# Editing a nanobody against a putative quinol monooxygenase

The target, a putative quinol monooxygenase from Mammaliicoccus sciuri: MVEKDYVYCTAIIKSTNKVDYDQLIDIFKELEKNTSEEEGCISFQVIPMLKEKGTIALWEVWKDKEAFYKHHSFSHTIRIAEQKLTEVIVFESSVKLEI

The starting nanobody: QVQLQESGGGLVQAGGSLRLSCAASGNITSVFQRGWYRQAPGKEREFVAGIFGGTVILYADSVKGRFTISRDNAKNTVYLQMNSLKPEDTAVYYCAVLLLRRGGRFLFDYYWGQGTQVTVSS

The predicted pose of the binder on its target:
């Protein structure tokens, strides 16, 4: 089997300035670590961008759509999302997601 | 902006069944997930079952084959049928709505009901 129907997602997110940028990166690197341990996560990368703009890039590869959906139900994801530390500037995916 | 009301919890003997209901009101367009979570004493809230994008249903491994999530769109209500209940299913059960906010400040907003207690005696 040479081809997989992986789901590729890219996001640019921006700090809401509730924490400083370096702290924000530390929080998201913890998310990166925990997300990488999810069964259906092929890759989840947190890329610090320009500090003066307060932005982070997320590069994500999921085994399938279900893995992407399940990611948003894990406690490690919910805990960070509810803190409202970032806002989404750009989100793109390689397939149509039911969202 | 979204209001959720759970019902149907209670005390039941092991092996028994309960059906939980969650009625939603407010603006629930662009729903990413309608779901159920539970929290046992001293533990983090954990995912139980969810309907994603209106069509994809996922369950936690611990409840597969015993619990069934369903919905009634006319009543804007989601149900959790819990069969073959075990003492380890004892928890406060929360319904949740996860909204996708396109063009908003956050990609997803999580909304929670007040919770309903389910107690399974041995």
């Amino acid at each position: 089997m040479v081809e997989k129907d992986y789901v590729y997602c890219t996001a640019i997110i921006k700090s809401t300035n509730k924490v400083d940028y370096d702290q924000l990166i530390d929080i998201f690197k913890e998310l990166e670590k925990n997300t990488s341990e999810e069964e259906g996560c092929i890759s989840f990368q947190v890329i610090p961008m320009l500090k003066e703009k307060g932005t982070i890039a997320l590069w994500e590869v999921w085994k399938d759509k279900e893995a992407f959906y399940k990611h948003h139900s894990f406690s490690h994801t919910i805990r960070i999302a509810e803190q409202k530390l970032t806002e989404v500037i750009v989100f793109e995916s390689s397939v149509k997601l039911e969202i | 902006q979204v209001q959720l009301q759970e019902s149907g919890g209670g005390l039941v003997q092991a092996g028994g069944s309960l059906r939980l209901s969650c009625a939603a009101s407010g603006n629930i367009t662009s729903v990413f997930q309608r779901g159920w979570y539970r929290q046992a004493p001293g533990k983090e809230r954990e995912f139980v079952a969810g309907i994603f994008g209106g069509t994809v249903i996922l369950y936690a491994d611990s409840v597969k084959g015993r619990f069934t999530i369903s919905r009634d769109n006319a009543k804007n209500t989601v149900y959790l049928q819990m069969n073959s209940l075990k003492p380890e299913d004892t928890a406060v059960y929360y319904c949740a709505v996860l909204l996708l906010r396109r063009g908003g400040r956050f990609l997803f907003d999580y909304y929670w009901g007040q919770g309903t207690q389910v107690t399974v005696s041995s």

The site has a helical side, running from target Glu66 to Glu82, and a strand side, from Thr86 to Phe91, with loop residues Lys84, Glu98 and Ile99 also within reach. The nanobody meets the helical side with all three CDRs and part of its framework, while CDR3 extends toward the strand. Numbering is sequential along each chain and follows no antibody scheme.

Nothing here is measured in a lab: the structures are computed, and each effect is judged from a predicted interface. Every candidate is built on the running best and compared with it.

## Candidate 1: F52L

We begin with F52L in CDR2, and the modelled interaction gets weaker. Binder Phe52 rests against target Tyr69, and so does the leucine, but a branched chain probably covers a tyrosine less well than a flat ring does. Nearby, binder Gln33 trades its hydrogen bond to target Ser73 for one to the Tyr69 backbone. We keep the starting design.

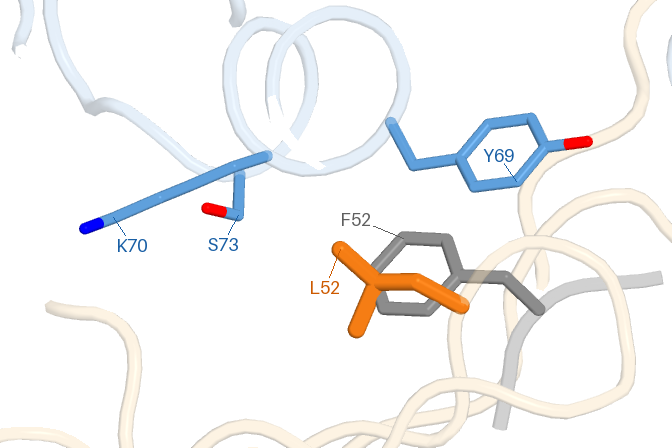
F52L near target Tyr69, Lys70 and Ser73, with the old side chain gray, the new one orange and target residues blue, as in all the close-ups. Dashes in these pictures mark polar contacts in a single prediction; some don't hold up in repeat predictions, and the text doesn't count them.

## Candidate 2: L98W

L98W, in CDR3, is predicted to weaken binding. Binder Leu98 only grazes target His72, whereas tryptophan reaches Ile78. That contact comes at a price: binder Gln33 loses its hydrogen bond to target Ser73, and binder Tyr110 loses its bond to the His72 backbone. The large ring may be crowding its neighbours, and leucine stays.

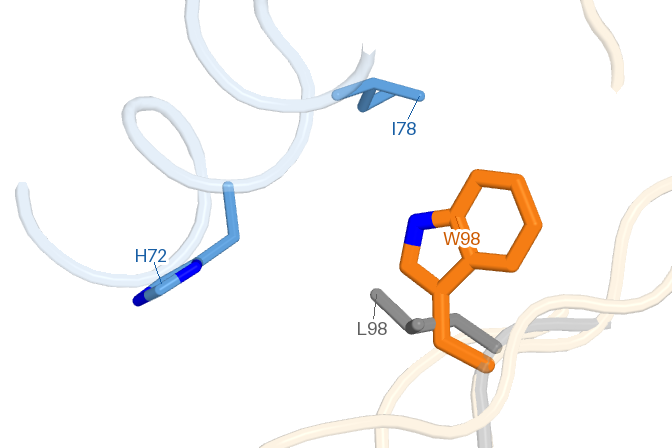
L98W with target His72 and Ile78.

## Candidate 3: F32N

With F32N in CDR1, the modelled interface deteriorates sharply. Binder Phe32 nestles among target Phe68, Tyr69, His72 and Ile99, a largely aromatic and hydrophobic cluster. Asparagine leaves that cluster and merely brushes Glu98. Other binder residues pick up contacts, but these apparently cannot replace a ring in that space.

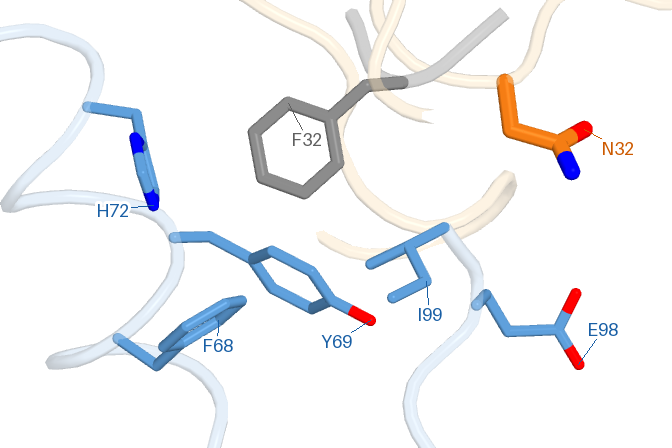
F32N with target Phe68, Tyr69, His72, Glu98 and Ile99.

## Candidate 4: Y59F

Y59F, in CDR2, is predicted to be tolerated, with essentially no change. Either ring at binder position 59 makes only glancing contact with target Lys70, so the hydroxyl seems to have no job at the interface. The edit is not carried forward.

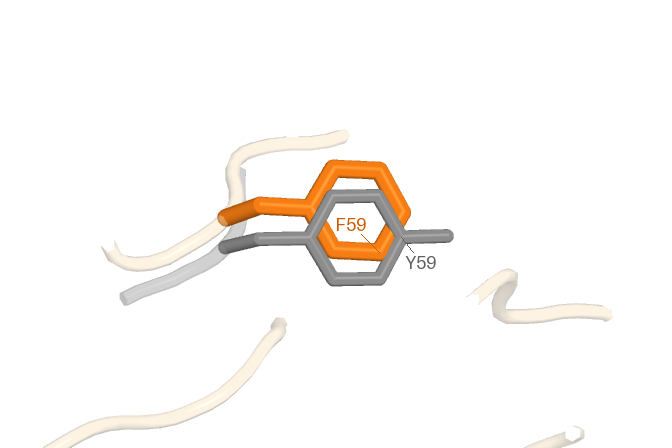
Y59F, with no target residue close enough to be drawn.

## Candidate 5: F32Q

The F32Q candidate is expected to be a much weaker binder. Glutamine is longer than asparagine but still polar, and it is an unlikely substitute for a ring among target Phe68, Tyr69, His72 and Ile99. The complex can no longer be placed reliably, so we have no new contacts to interpret.

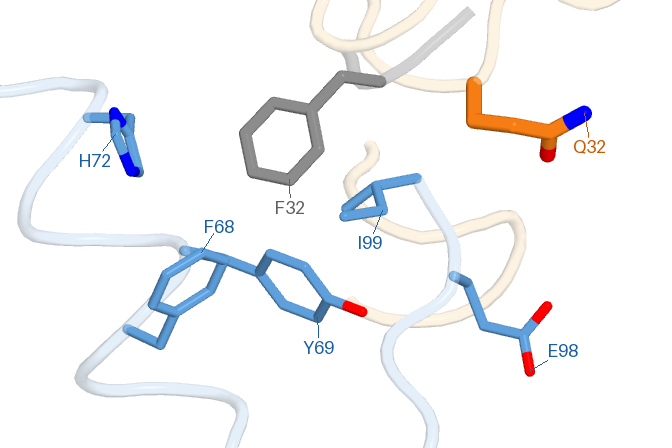
F32Q with target Phe68, Tyr69, His72, Glu98 and Ile99.

## Candidate 6: V56N/L58W/Y110V

Together, V56N/L58W/Y110V are predicted to be very damaging. In CDR2, Asn56 largely gives up valine's contact with target Tyr69, and Trp58 lies along Tyr69, Lys70 and Ser73 where leucine met Glu66 and Lys70. In CDR3, Val110 still touches target Ile78 and Glu82 but loses Ala81 and, lacking a hydroxyl, the hydrogen bond to the His72 backbone. Any of these could matter, and we cannot divide the blame.

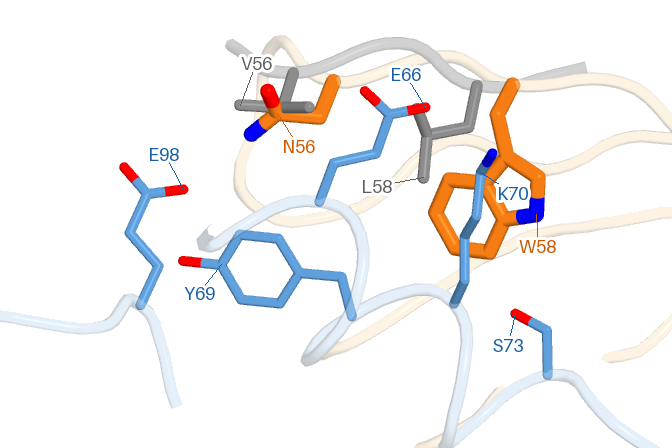
L58W and V56N with target Glu66, Tyr69, Lys70, Ser73 and Glu98.

## Candidate 7: F32E

Under F32E the modelled interaction gets weaker. Glutamate finds no lasting partner on the target, and the ring's contacts with Phe68, Tyr69, His72 and Ile99 vanish. The contacts do not explain why this loss is smaller than with the amides, but each of these replacements suggests that the cluster suits a hydrophobic ring better than a polar group.

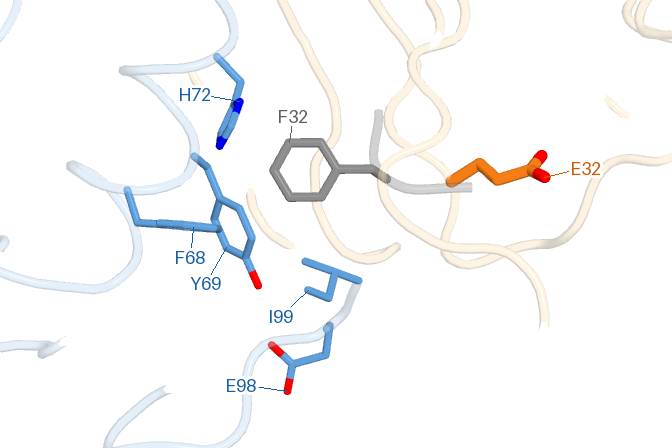
F32E with target Phe68, Tyr69, His72, Glu98 and Ile99.

## Candidate 8: F106E

F106E, in CDR3, is predicted to weaken binding. Binder Phe106 leans on target Lys84, and glutamate keeps that contact while adding a salt bridge. Why might that not help? Binder Asp109 already pairs with this lysine, and another charge, costly to strip of water, may be worth less than a ring along the lysine's carbon chain. The starting design remains the running best.

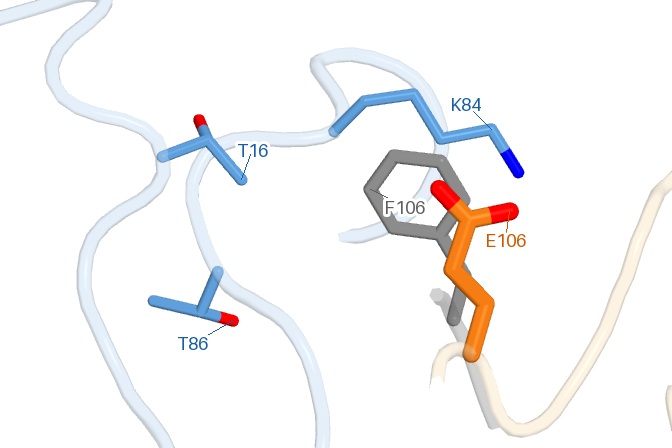
F106E with target Thr16, Lys84 and Thr86.

## Candidate 9: F108A

With F108A in CDR3, the modelled interface improves. Alanine gives up the ring's contact with target His72, but its backbone forms a hydrogen bond to Lys84. Binder Leu100 now reaches His72, and binder Phe106 lies against target Val88, Phe91 and Ile99, although binder Phe32 lets go of Ile99. Removing bulk plausibly allows the loop to settle better. This becomes the running best.

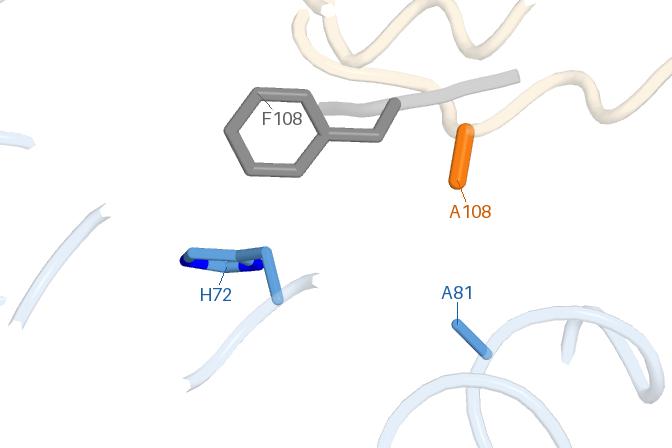
F108A with target His72 and Ala81.

## Candidate 10: L100F/R101Y/F106Y

The CDR3 combination L100F/R101Y/F106Y is predicted to strengthen binding. Phe100 keeps leucine's contacts with target His72 and Ile99 and adds Phe68 and Phe91. Where Arg101 hardly met the target, Tyr101 lies along Val88, Val90 and Phe91 and forms a hydrogen bond to the Phe91 backbone. Residue 106, now tyrosine, moves from the hydrophobic patch to target Lys84.

Binder Arg105 also gains a backbone-to-backbone hydrogen bond with target Val88, while the hydrogen bonds from binder Gln33 and Ala108 disappear. Fuller aromatic coverage of the hydrophobic surface is a reasonable explanation, though no single edit can take the credit. All three join F108A in the running best.

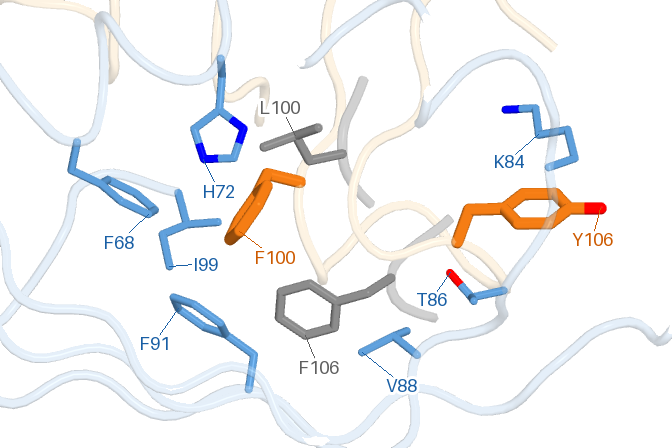
L100F and F106Y with target Phe68, His72, Lys84, Val88, Phe91 and Ile99.

## Candidate 11: A108F

Restoring the original ring with A108F makes the modelled interaction weaker. Binder Ala108 sits lightly beside target Ala81 and Lys84. Phenylalanine reclaims His72, but binder Leu98 and Phe100 both lose that histidine, and Phe100 also loses target Phe68. These side chains seem to compete for the same space, so alanine stays.

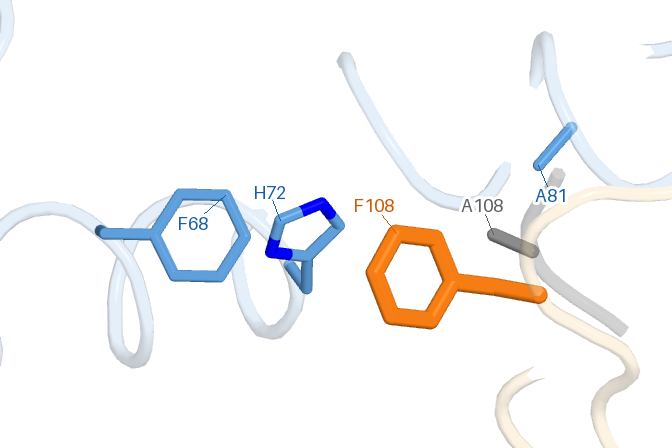
A108F with target Phe68, His72 and Ala81.

## Candidate 12: G104S

G104S, in CDR3, leaves predicted binding about the same. Glycine and serine both just skim target Val88. Binder Gln33 regains its hydrogen bond to target Ser73, and binder Tyr101 slips off Val90. This position appears to have room for a small side chain, but the running best keeps glycine.

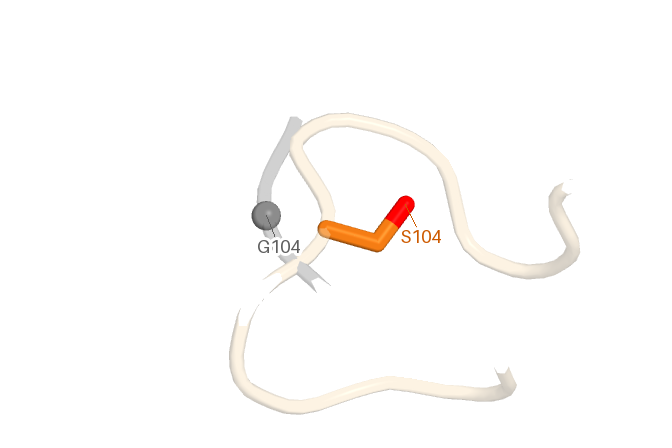
G104S, with no target residue near enough to be drawn.

## Candidate 13: L58Y/L98W/A108F

For L58Y/L98W/A108F, the modelled interface deteriorates badly. Locally, each new ring looks productive. Tyr58 leaves target Glu66 but forms a hydrogen bond to Ser73, Trp98 bonds to the His72 backbone, and Phe108 contacts Phe68, His72, Val88 and Phe91. Meanwhile, binder Phe32 loses target Phe68, Tyr69 and His72. The added bulk may collectively displace a residue that matters more than the new contacts do.

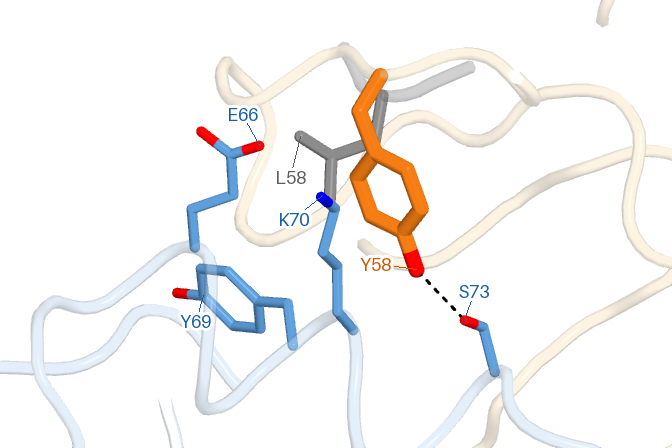
L58Y with target Glu66, Tyr69, Lys70 and Ser73.

## Candidate 14: L58Y/G104S/A108F

L58Y/G104S/A108F is expected to give a far weaker binder. Tyr58 adds target Tyr69 to leucine's contacts, Ser104 stays at the fringe near Val88, and Phe108 again takes His72 as binder Leu98 and Phe100 lose it. The whole nanobody also shifts on the target. Since G104S alone is neutral and A108F alone costs less, Tyr58 or the combination probably adds to the predicted damage.

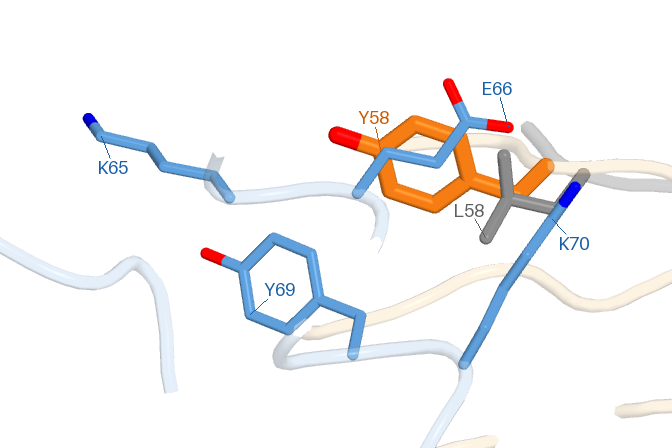
L58Y with target Lys65, Glu66, Tyr69 and Lys70.

## Candidate 15: F52L

F52L, now on the remodelled CDR3 background, is predicted to weaken binding greatly. Leucine still touches target Tyr69, and binder Thr55 gains a hydrogen bond to Glu98, while binder Glu44 and Tyr101 lose their packing against target Ser75 and Val90. These modest changes do not account for the size of the drop, but on both backgrounds the predictions prefer the ring.

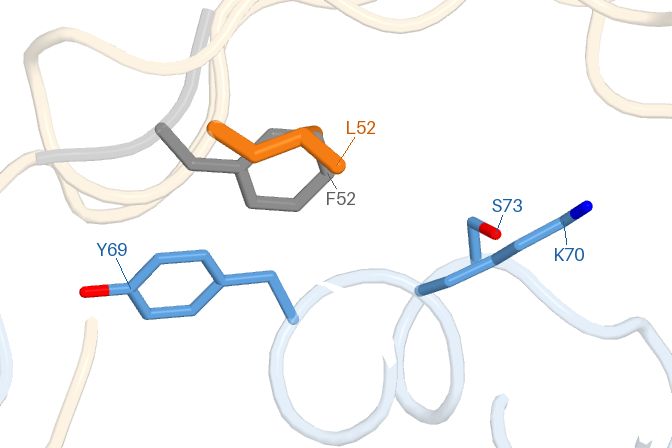
F52L with target Tyr69, Lys70 and Ser73.

## Candidate 16: S30G/L58Y/R102E

With S30G/L58Y/R102E, the modelled interaction gets weaker. Binder Ser30 in CDR1 and Arg102 in CDR3 each graze target Ile99, and neither replacement holds a contact. Tyr58 keeps target Lys70 but loses Glu66. Placing a negative charge near the target's acidic chain end could also hurt, though the edits cannot be separated.

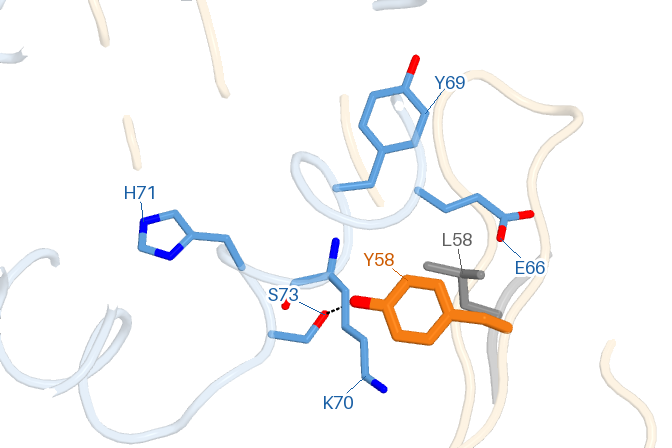
L58Y with target Glu66, Tyr69, Lys70, His71 and Ser73.

## Candidate 17: F32A/Y106F/D109Q

The edits F32A/Y106F/D109Q are predicted to be severely damaging. Ala32 abandons the cluster of target Phe68, Tyr69, His72 and Ile99. Phe106 meets target Lys84 much as tyrosine does, while Gln109 reduces the salt bridge with that lysine to a hydrogen bond. The earlier single edits make the loss of Phe32 the leading suspect, but the missing charge may contribute.

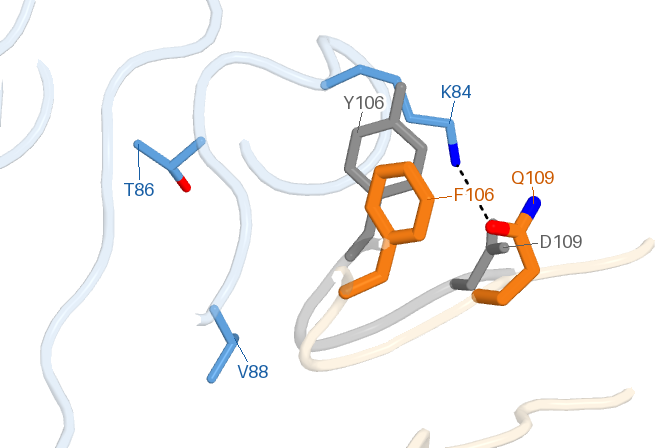
Y106F and D109Q with target Lys84, Thr86 and Val88.

## Candidate 18: S30L/Y101F/Y106E

S30L/Y101F/Y106E makes the modelled interface deteriorate steeply. Leu30 finds no stable partner. Phe101 loses both tyrosine's hydrogen bond to the target Phe91 backbone and its contacts along the strand, and Glu106 drifts from Lys84 toward Glu87 and Val88. Binder Phe100 also releases target Phe68 and His72. The hydroxyl at 101 may help hold the loop in place, but glutamate at 106 is unfavorable by itself in the starting design, so the cause remains open.

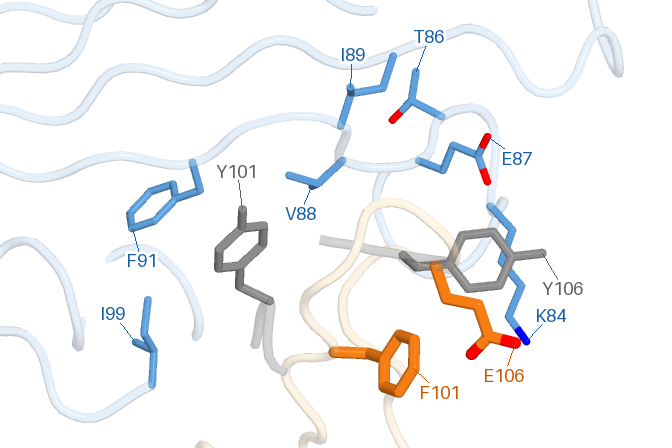
Y101F and Y106E with target Lys84, Glu87, Val88, Phe91 and Ile99.

## The resulting design

The overall best is candidate 10, carrying L100F/R101Y/F106Y/F108A, all in CDR3. It is expected to be a much stronger binder than the starting nanobody, and its interface is predicted with confidence.

Its sequence: QVQLQESGGGLVQAGGSLRLSCAASGNITSVFQRGWYRQAPGKEREFVAGIFGGTVILYADSVKGRFTISRDNAKNTVYLQMNSLKPEDTAVYYCAVLLFYRGGRYLADYYWGQGTQVTVSS

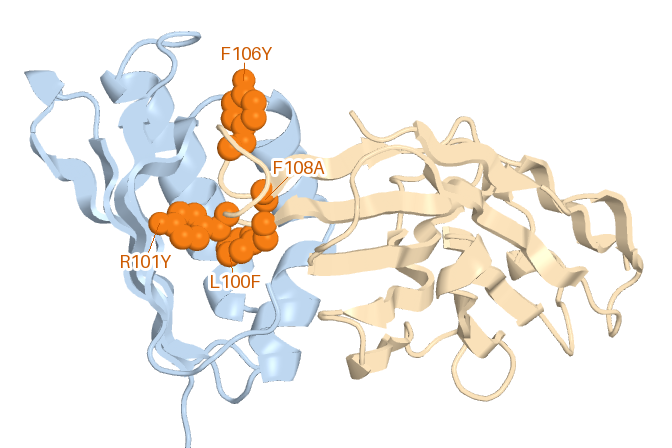
The whole final complex, with the target pale blue, the binder pale orange and the side chains that differ from the start as orange spheres.

## What this target wants from a binder

The predictions favor aromatic rings against the cluster of target Phe68, Tyr69, His72, Phe91 and Ile99. Single edits support binder Phe32 and Phe52 directly, along with a small residue at 108, which appears to leave room for residue 100. Phe100, Tyr101 and Tyr106 are favored as a set: the first fills the cluster, the second lies along the target strand and bonds to its backbone, and the third rests against Lys84.

Around this core, the preferred model keeps medium-sized hydrophobic residues at binder positions 56, 58 and 98, and Tyr110 bonded to the target His72 backbone. It also has salt bridges from binder Glu44, Arg105 and Asp109 to target Arg79, Glu87 and Lys84, respectively, although none is tested alone. Binder positions 59 and 104 tolerate the conservative edits tried.

The predictions argue against polar residues at binder position 32, leucine at 52, glutamate at 106 and large rings at 98 or 108, and, with less certainty, large rings at 58. On this crowded surface, they favor a new contact only when it leaves the neighbouring side chains well seated.